# An antibody Fv against ribosomal protein uL29

The starting design is an antibody Fv that rests its loops on a mostly helical face of large ribosomal subunit protein uL29 from Kosmotoga olearia.

Target sequence: MKATELQKFTDEELKQMLDDLKRKLMDLRFQLEMNKLTNTSQIKFVKRDIARIKTILRGRELGVRR

Starting design: VH: QVQLVQSGAEVKKPGASVKVSCKASGYTFTRHRMHWVRQAPGQGLEWMGRIVPDDGKTKYAPRLQDRVTMTRDTSTSTVYMELSSLRSEDTAVYYCARGSESDIFTIDVWGQGTTVTVSS VL: DVVMTQSPLSLPVTLGQPASISCKSSQSLDILPFLYYLNWFQQRPGQSPRRLIYKVSNRASGVPDRFSGSGSGTDFTLKISRVEAEDVGVYYCMQSMEGPWTFGQGTRLEIK

Predicted structure:
């Protein structure tokens, strides 16, 4: 997903998406450990979007504190 | 147990307004968004908008945003939906529907529905 | 607005047989990789809707395991492995990723 598409969501929505992605990542890592993950690039894409959401939320937090 | 109890049926003339109430019980009112969804006779479901009871912020479907207003009263755990400039196509059952606390992208409890009939 | 298109609109099924309902979105729901906010609701005759499935495949509390959801991108499916008499009603998919939230037209499931 492009970072600009994430900006339209509220903090509460982004926090929910972040929790959902973290659970997805845990499931993918378990599947990899059990040698059942056929598309290992999924882990990379999920990690990237987790990082993007964290960056957006951090940026909004700093703006509010100003 | 979680309950959403809506106000009774309404009959209105074109051009009038209607205000439907939805009283919540059995859960922490401010922790769940409240949605309104309507269903015209023999037809499917249309999302109208939602309110966040904690701060009162709303989002409305663009098709209705000029005519719909949602408010809440946290002291009575009640949400209100008002639809103005009524037309015959607004004849429908109106549901309040609670958003899940653990997943704000879904609806987990529905009220019993309020029938609004608009006729001349 | 994202248009959700269900097929079939009418689904007569023999008791005990499987049923499958398709829901297609007018645009991809891939805002997040491999994570879709796609819901299914059941409305029994004369009743309010109730939630069956959220996030494509998660069954709501109290929903029998004969109901399952799947799909990705624009194509989503609700399956009932063995239809029972209590399953009569109208089934709706709903996307909740893009505002406004939108429902499919509904699929009426009937016992033939």
């Amino acid at each position: 997903m492009k970072a600009t598409e994430l900006q339209k969501f509220t903090d509460e929505e982004l926090k929910q998406m972040l929790d959902d992605l973290k659970r997805k990542l845990m499931d993918l890592r378990f599947q990899l450990e059990m040698n059942k993950l056929t598309n290992t690039s999924q882990i990379k894409f999920v990690k990237r979007d987790i990082a993007r959401i964290k960056t957006i939320l951090r940026g909004r937090e700093l703006g509010v504190r100003r | 147990q979680v309950q959403l109890v809506q106000s009774g049926a309404e009959v209105k003339k074109p051009g009038a307004s209607v205000k439907v109430s939805c009283k919540a019980s059995g859960y922490t009112f401010t922790r769940h968004r409240m949605h309104w969804v309507r269903q015209a006779p023999g037809q499917g479901l249309e999302w109208m908008g939602r309110i966040v009871p904690d701060d009162g912020k709303t989002k409305y479907a663009p098709r209705l945003q000029d005519r719909v207003t949602m408010t809440r009263d946290t002291s009575t755990s009640t949400v209100y939906m008002e639809l103005s400039s009524l037309r015959s196509e607004d004849t429908a059952v109106y549901y309040c529907a609670r958003g899940s606390e653990s997943d704000i992208f879904t609806i987990d409890v529905w009220g019993q529905g309020t029938t609004v009939t608009v006729s001349s | 607005d994202v248009v959700m298109t269900q097929s079939p609109l009418s689904l007569p099924v023999t008791l005990g047989q499987p049923a499958s309902i398709s829901c297609k979105s007018s645009q991809s729901l891939d805002i997040l990789p491999f994570l879709y906010y796609l819901n299914w609701f059941q409305q029994r005759p004369g009743q309010s809707p109730r939630r069956l499935i959220y996030k494509v495949s998660n069954r709501a509390s109290g929903v029998p395991d004969r109901f399952s959801g799947s799909g990705s991108g624009t194509d989503f499916t609700l399956k009932i492995s063995r239809v029972e008499a209590e399953d009569v009603g109208v089934y709706y998919c709903m996307q909740s990723m893009e505002g406004p939230w939108t429902f499919g037209q509904g699929t009426r499931l009937e016992i033939k």

Binder residues are marked HC (heavy chain) or LC (light chain), unmarked residues belong to the target, and numbering is sequential along each chain. CDR-H3 lies against Glu12, Glu13, Gln16 and Met17, while CDR-L1 reaches from Met1 across Leu21 to Phe45 and Asp49. Salt bridges join HC Arg33 to Glu12 and Glu13, LC Lys55 to Asp20, and LC Glu98 to Lys8. However plausible, all structures and binding effects here are computed, not measured.

## The CDR-L1 tip and the heavy-chain loops

What happens with serine in place of HC Asp103, proline in place of HC Ile104 and threonine in place of LC Pro33? Both old HC residues hydrogen-bond to Gln16 through their backbones, and LC Pro33 rests on Phe45, Val46 and Asp49.

The predicted effect is negative, so the starting design remains the parent, the best so far. LC Thr33 bonds to Lys2, Arg48 and Asp49, but both backbone bonds to Gln16 disappear. The new bonds may not repay what is lost.

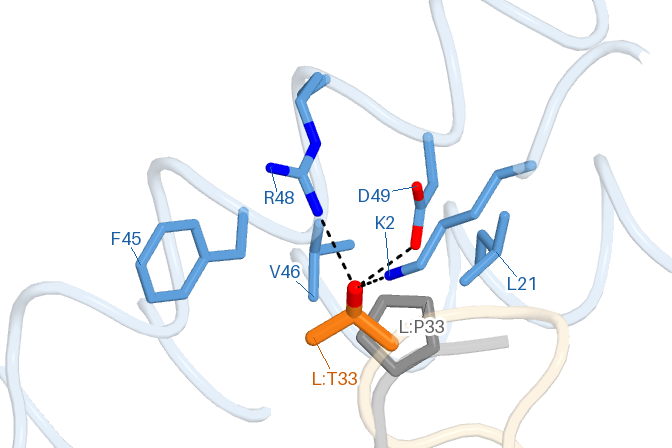
Threonine (orange, new) in place of LC Pro33 (gray, old), with target residues Lys2, Phase45, Arg48 and Asp49 in blue. Throughout, dashed lines are the polar contacts of just the one model drawn; the description keeps to bonds found in a majority of the models.

How does the design fare with serine in place of LC Pro33, glycine in place of LC Phe34 and isoleucine in place of LC Met97? The proline and phenylalanine share Phe45, the latter also meets Gln42, and the methionine touches Phe9.

The predicted effect is positive, and this design becomes the parent. LC Ser33 stays against Phe45 and Val46 while bonding to Asp49 and the Phe45 backbone. LC Gly34 only grazes Lys24, and LC Ile97 reaches both Phe9 and Met17. A more pliable loop or better hydrophobic packing could be responsible.

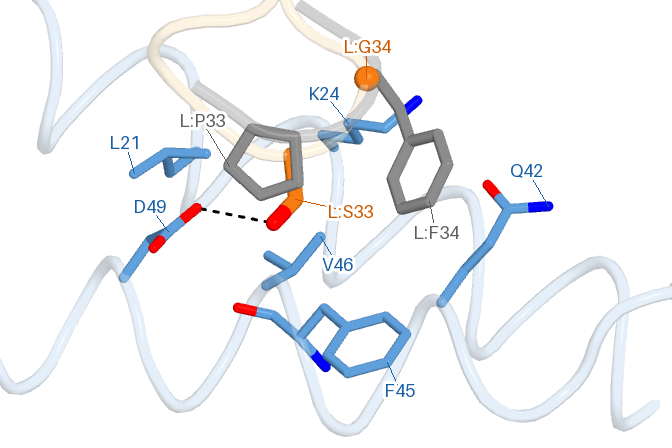
Serine in place of LC Pro33 and glycine in place of LC Phe34, near Lys24, Phe45 and Asp49.

What about phenylalanine in place of HC Arg33, glycine in place of LC Ser33 and phenylalanine in place of LC Gly34? In the parent these positions pair with Glu13, bond to Phe45 and Asp49, and brush Lys24, respectively.

Here the predicted effect is negative. HC Phe33 leans on Glu12, LC Gly33 keeps just a backbone bond to Asp49, and LC Phe34 returns to Gln42 and Phe45. The rings probably cannot replace the lost polar interactions.

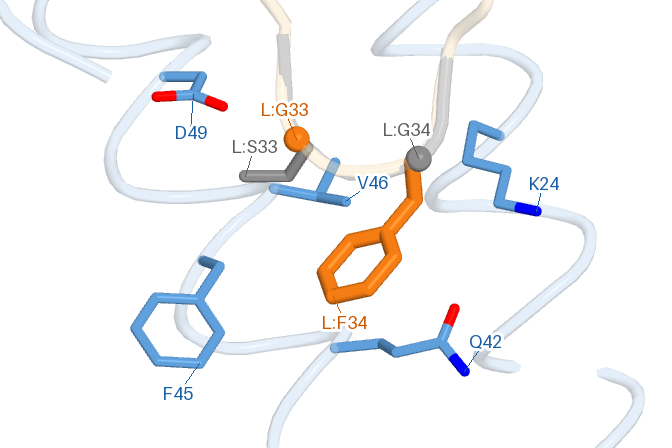
Glycine in place of LC Ser33 and phenylalanine in place of LC Gly34, near Gln42, Phe45 and Asp49.

Does aspartate in place of HC Ser102, whose backbone bonds to Gln16, make a difference?

The predicted effect is neutral, and the parent stays. Aspartate makes the same backbone bond, which presumably depends little on the side chain.

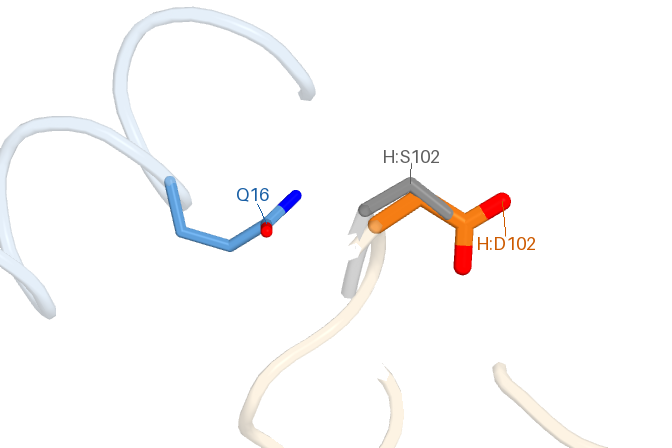
Aspartate in place of HC Ser102, beside Gln16.

What follows from lysine in place of HC Arg33, serine in place of HC Asp103 and valine in place of LC Ile97? The arginine pairs with Glu13, the aspartate sits near the like-charged Asp20, and the isoleucine covers Phe9 and Met17.

Together they have a neutral predicted effect. HC Lys33 pairs with Glu12, while HC Ser103 and LC Val97 scarcely reach the target. Reduced repulsion may offset reduced packing.

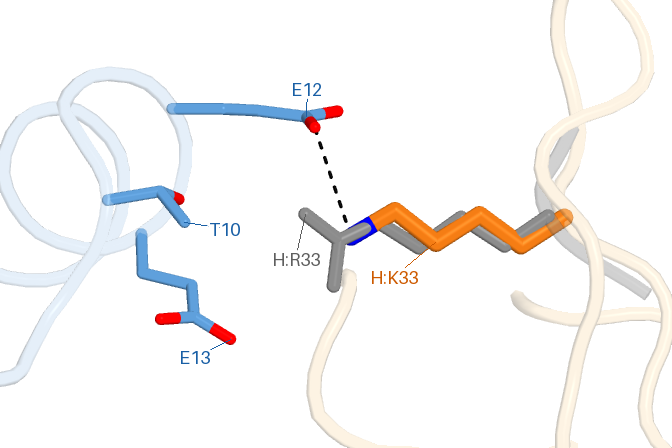
Lysine in place of HC Arg33, near Thr10, Glu12 and Glu13.

## Around Met1, Met17 and Phe45

What if the design has arginine in place of HC Ile104 and valine in place of both LC Ile31 and LC Leu32? HC Ile104 lies on Glu12, Glu13 and Gln16, LC Ile31 on Met1, and LC Leu32 on Met17, Leu21 and Asp49.

The prediction is essentially unchanged. HC Arg104 keeps Glu12 and the bond to Gln16 but forms no salt bridge. LC Val32 touches only Leu21, a loss perhaps balanced by a backbone bond between LC Val31 and Met1.

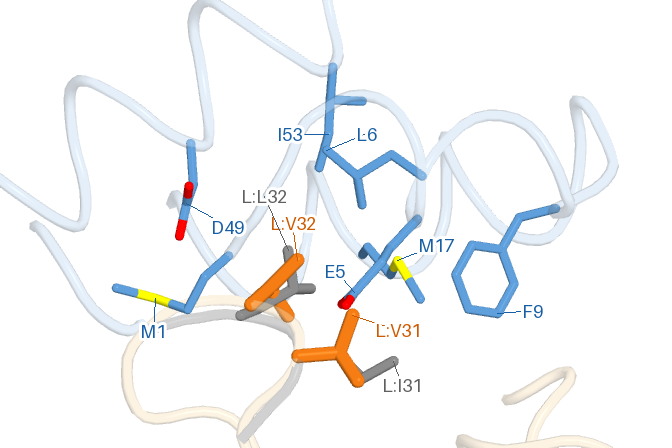
Valine in place of both LC Ile31 and LC Leu32, near Met1, Met17 and Asp49.

How do phenylalanine in place of LC Ile31, alanine in place of LC Ser33 and proline in place of LC Tyr37 fare? The isoleucine touches Met1, the serine bonds to Phe45 and Asp49, and the tyrosine lies on Met17 and bonds to Asp20.

The predicted effect is strongly negative, and no reliable bound arrangement emerges. With no contacts to inspect, one guess is that proline both removes the tyrosine's grip and distorts the loop.

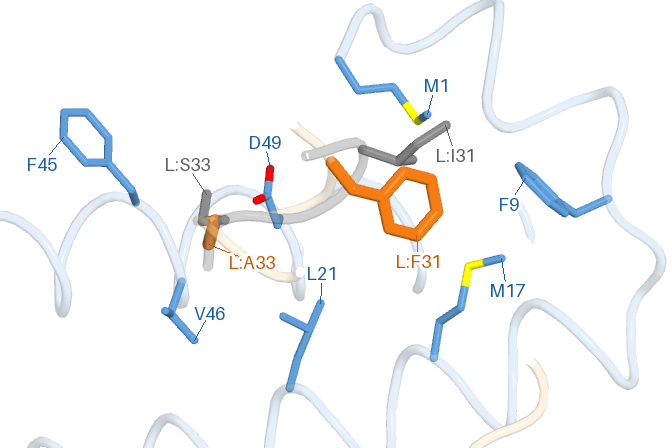
Alanine in place of LC Ser33 and phenylalanine in place of LC Ile31, with Met1, Phe45 and Asp49.

What does proline in place of LC Ser33 do alone, given the serine's bonds to Phe45 and Asp49?

Its predicted effect is neutral. The ring nestles against Leu21, Phe45, Val46 and Asp49, apparently serving as well as the hydrogen bonds. The earlier gain therefore probably owes more to LC Gly34, LC Ile97 or both.

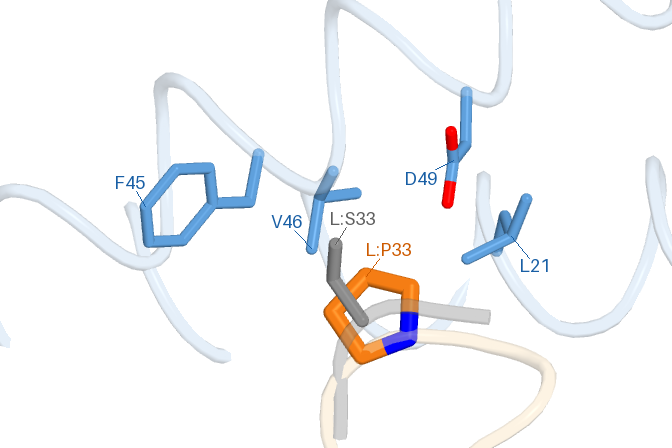
Proline in place of LC Ser33, among Leu21, Phe45, Val46 and Asp49.

What comes of serine in place of HC Asp103, proline in place of HC Ile104 and phenylalanine in place of LC Glu98? The aspartate is near Asp20, the isoleucine spans Glu12, Glu13 and Gln16, and the glutamate pairs with Lys8.

The predicted effect is negligible. Both new HC residues touch Gln16, and the proline also meets Glu13, while LC Phe98 finds no lasting partner. Tolerance of this HC pair hints that LC Thr33 was the liability in the first design, although the backgrounds differ.

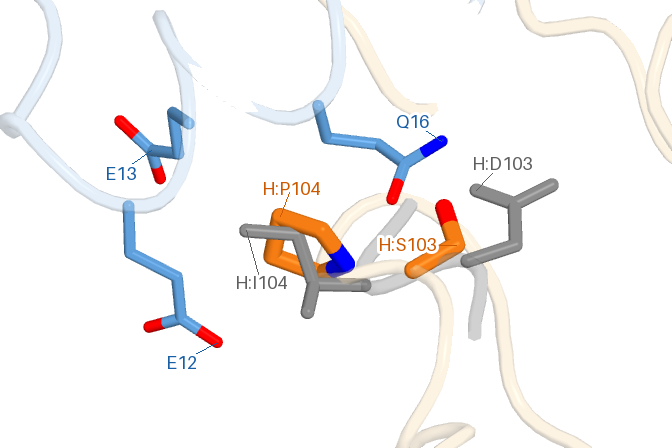
Serine in place of HC Asp103 and proline in place of HC Ile104, near Glu12, Glu13 and Gln16.

And tryptophan in place of LC Ile31, tyrosine in place of LC Ser33 and glutamine in place of LC Tyr37? The first position touches Met1, the second Phe45, Val46 and Asp49, and the third Met17 and Asp20.

A large negative effect is predicted. LC Trp31 reaches Phe9, Met17 and Asp20, and LC Tyr33 spreads onto Leu21 and Lys24. However, LC Gln37 makes no stable contact and HC Arg33 loses its salt bridge, losses that may outweigh the added packing.

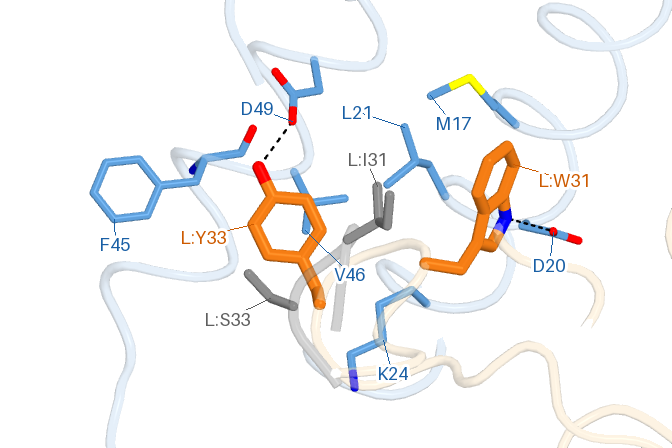
Tyrosine in place of LC Ser33 and tryptophan in place of LC Ile31, near Met17, Asp20 and Phe45, with the parent overlaid on the new pose.

What results from lysine in place of HC Phe105, methionine in place of LC Ile31 and glutamine in place of LC Ser33? The ring covers Glu13, Gln16 and Met17, while the LC pair contacts Met1, Phe45, Val46 and Asp49.

This design's predicted effect is strongly negative. HC Lys105 pairs with Glu13, but HC Arg33 no longer does. LC Met31 adds Phe9, and LC Gln33 trades the Asp49 bonds for a backbone bond to Lys24. Losing the ring is a plausible cause, though not isolated here.

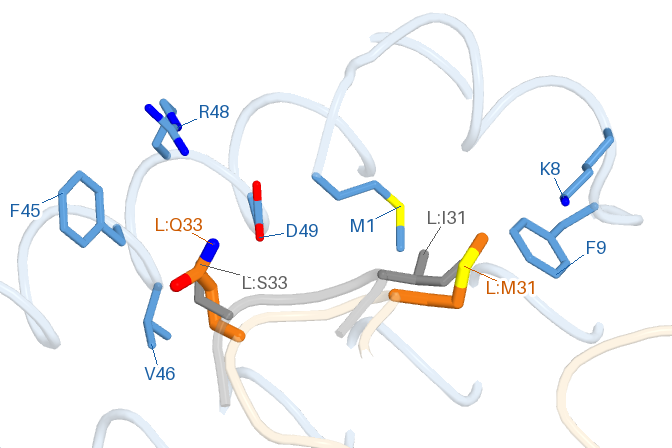
Glutamine in place of LC Ser33 and methionine in place of LC Ile31, near Met1, Phe9 and Phe45.

## Around Lys8 and Gln16

What happens with aspartate in place of HC Ser102, serine in place of HC Asp103 and valine in place of LC Glu98? The old residues respectively bond to Gln16, sit near Asp20 and pair with Lys8.

The predicted effect is slightly positive, and all three substitutions carry forward. The new residues hardly contact the target, but HC Arg33 gains a bond to Thr10 and packing against Glu13. Less negative charge near this acidic helix may help.

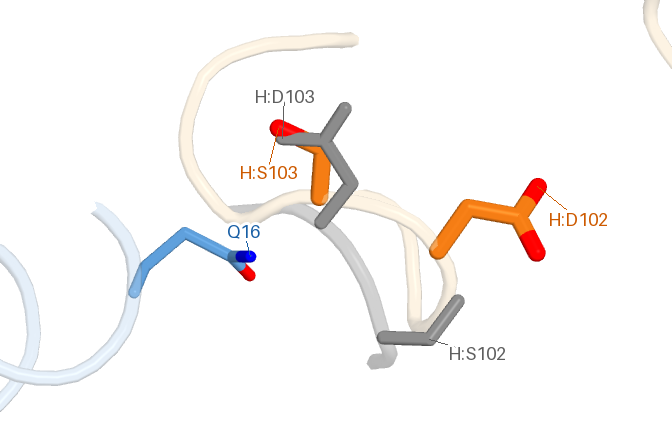
Aspartate in place of HC Ser102 and serine in place of HC Asp103, beside Gln16.

Does serine in place of HC Lys59, which only skims Lys8, matter?

The predicted effect is neutral. Serine makes no persistent contact, suggesting that this position is peripheral.

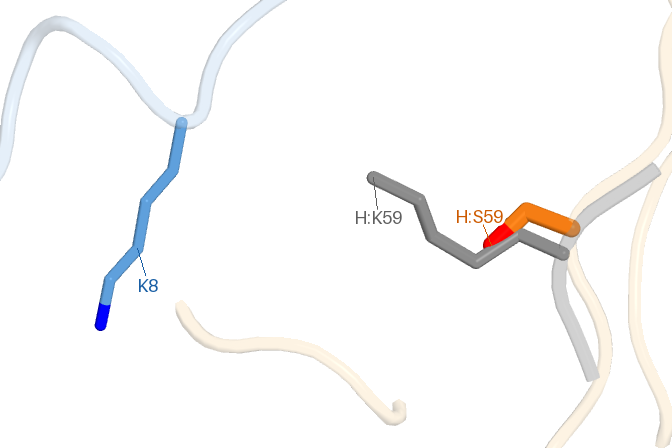
Serine in place of HC Lys59, near Lys8.

What about isoleucine in place of HC Phe105, the ring against Glu13, Gln16 and Met17?

The predicted effect is negative and large. Isoleucine retains Glu13 and Met17 but misses Gln16, and HC Ile104 loses its backbone bond there. Hydrophobicity alone seems insufficient, and the broad, flat ring probably helps seat the loop.

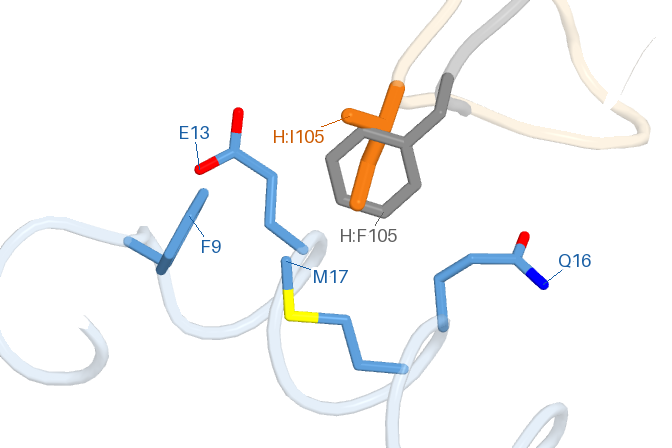
Isoleucine in place of HC Phe105, among Phe9, Glu13, Gln16 and Met17.

## The acidic residues and the target's N-terminus

How does the design respond to tyrosine in place of HC Arg33, proline in place of LC Ser33 and glycine in place of LC Lys55? The arginine engages Thr10, Glu12 and Glu13, the serine bonds to Asp49, and the lysine pairs with Asp20.

The predicted effect is strongly negative, and the binder cannot be placed with confidence. Since this proline was tolerated alone in an earlier parent, removing two positive partners for the target's acids is the likelier cause.

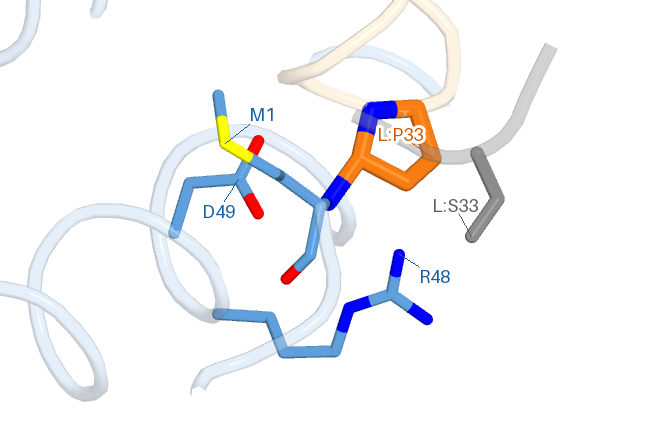
Proline in place of LC Ser33, with Met1, Arg48 and Asp49, and the parent overlaid on the new pose.

Is anything changed by leucine in place of HC Ser103, which just brushes Gln16?

Next to no effect is predicted. Backbone bonds to Gln16 appear at HC Asp102 and HC Leu103 and vanish at HC Ile104. The larger side chain seems to find nothing to grip.

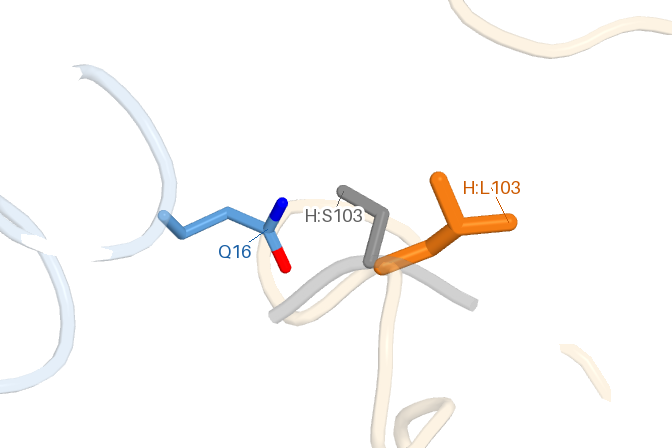
Leucine in place of HC Ser103, beside Gln16.

What of tyrosine in place of HC Arg33, aspartate in place of HC Ser103 and alanine in place of LC Ser33? The arginine holds Thr10, Glu12 and Glu13, HC Ser103 grazes Gln16, and LC Ser33 bonds to Asp49.

The combination has a strongly negative predicted effect. The binder sits differently, with HC Tyr33 on Asp20 and Arg23, HC Asp103 paired with Lys24, and LC Ala33 against Met1. The arginine may normally help keep the heavy chain in register.

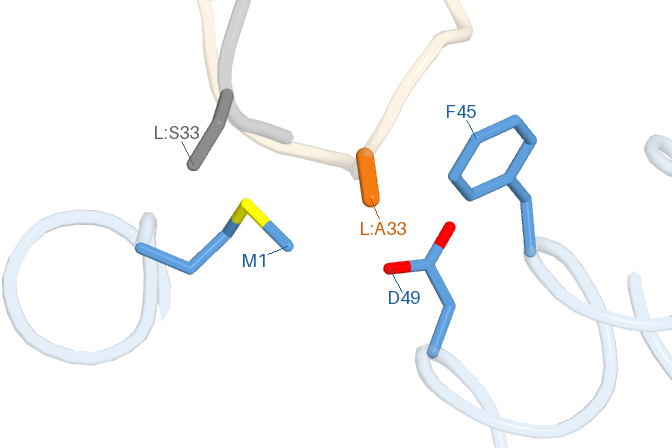
Alanine in place of LC Ser33, near Met1, Phe45 and Asp49, with the parent overlaid on the new pose.

What does tyrosine in place of LC Ile31, which rests on Met1, do?

A slight positive effect is predicted, making this design the parent. LC Tyr31 bonds to Met1 backbone to backbone, and HC Phe105 gains Phe9. Valine made the same bond in a neutral design, so subtle repacking may matter more than the bond.

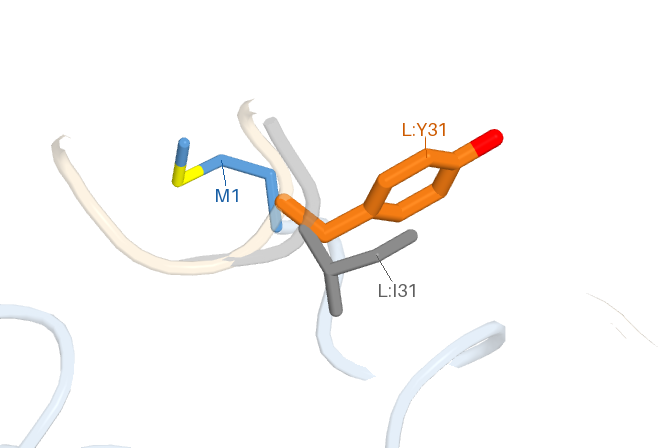
Tyrosine in place of LC Ile31, beside Met1.

What happens with lysine in place of HC Arg33 alone, where arginine bonds to Thr10 and pairs with Glu12 and Glu13?

The predicted effect is negative. Lysine retains only Glu12, although HC Lys59 picks up Glu13. Arginine's forked tip probably spans the site better. The earlier neutral design with this lysine had other substitutions and a parent whose arginine engaged only Glu13, which may explain the difference.

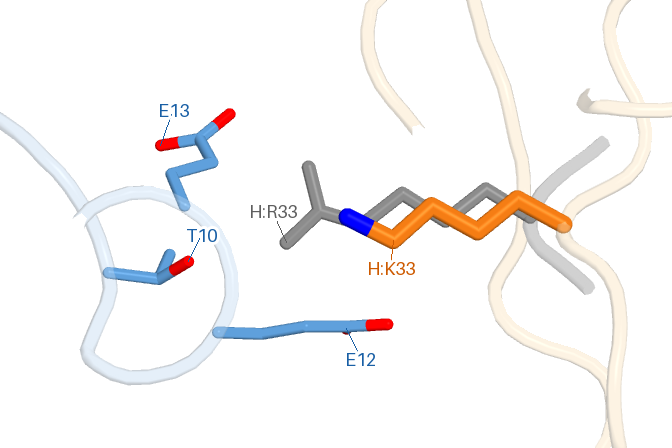
Lysine in place of HC Arg33, near Thr10, Glu12 and Glu13.

## The whole interface

The best design is the one that introduced LC Tyr31. It also carries HC Asp102, HC Ser103, LC Ser33, LC Gly34, LC Ile97 and LC Val98. Relative to the start, the predicted effect is strongly positive, and the interface is modelled with confidence.

Final design: VH: QVQLVQSGAEVKKPGASVKVSCKASGYTFTRHRMHWVRQAPGQGLEWMGRIVPDDGKTKYAPRLQDRVTMTRDTSTSTVYMELSSLRSEDTAVYYCARGSEDSIFTIDVWGQGTTVTVSS VL: DVVMTQSPLSLPVTLGQPASISCKSSQSLDYLSGLYYLNWFQQRPGQSPRRLIYKVSNRASGVPDRFSGSGSGTDFTLKISRVEAEDVGVYYCMQSIVGPWTFGQGTRLEIK

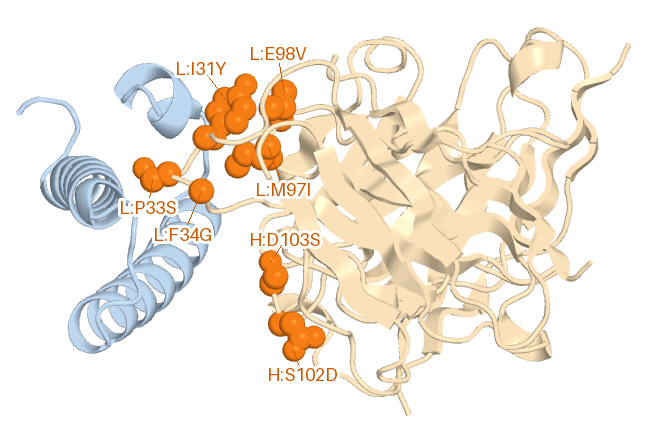
The final complex, with the target in pale blue, the binder in pale orange and side chains that differ from the start as orange spheres.

The predictions favor arginine at HC 33, facing Thr10, Glu12 and Glu13, and phenylalanine at HC 105, covering Phe9, Glu13, Gln16 and Met17. Single substitutions support both, as even similar side chains fall short. They also favor keeping LC Tyr37 and LC Lys55 at Asp20, though that evidence comes from combined substitutions.

Along CDR-L1, the favored design keeps LC Leu32 and LC Leu35 on Leu21 and gains slightly from tyrosine at LC 31. Serine or proline suits LC 33, in the company of LC Gly34 and LC Ile97. There is more freedom at HC 59, HC 102, HC 103 and LC 98. The predictions argue against trading the positive anchors or the central aromatic rings for extra contacts elsewhere.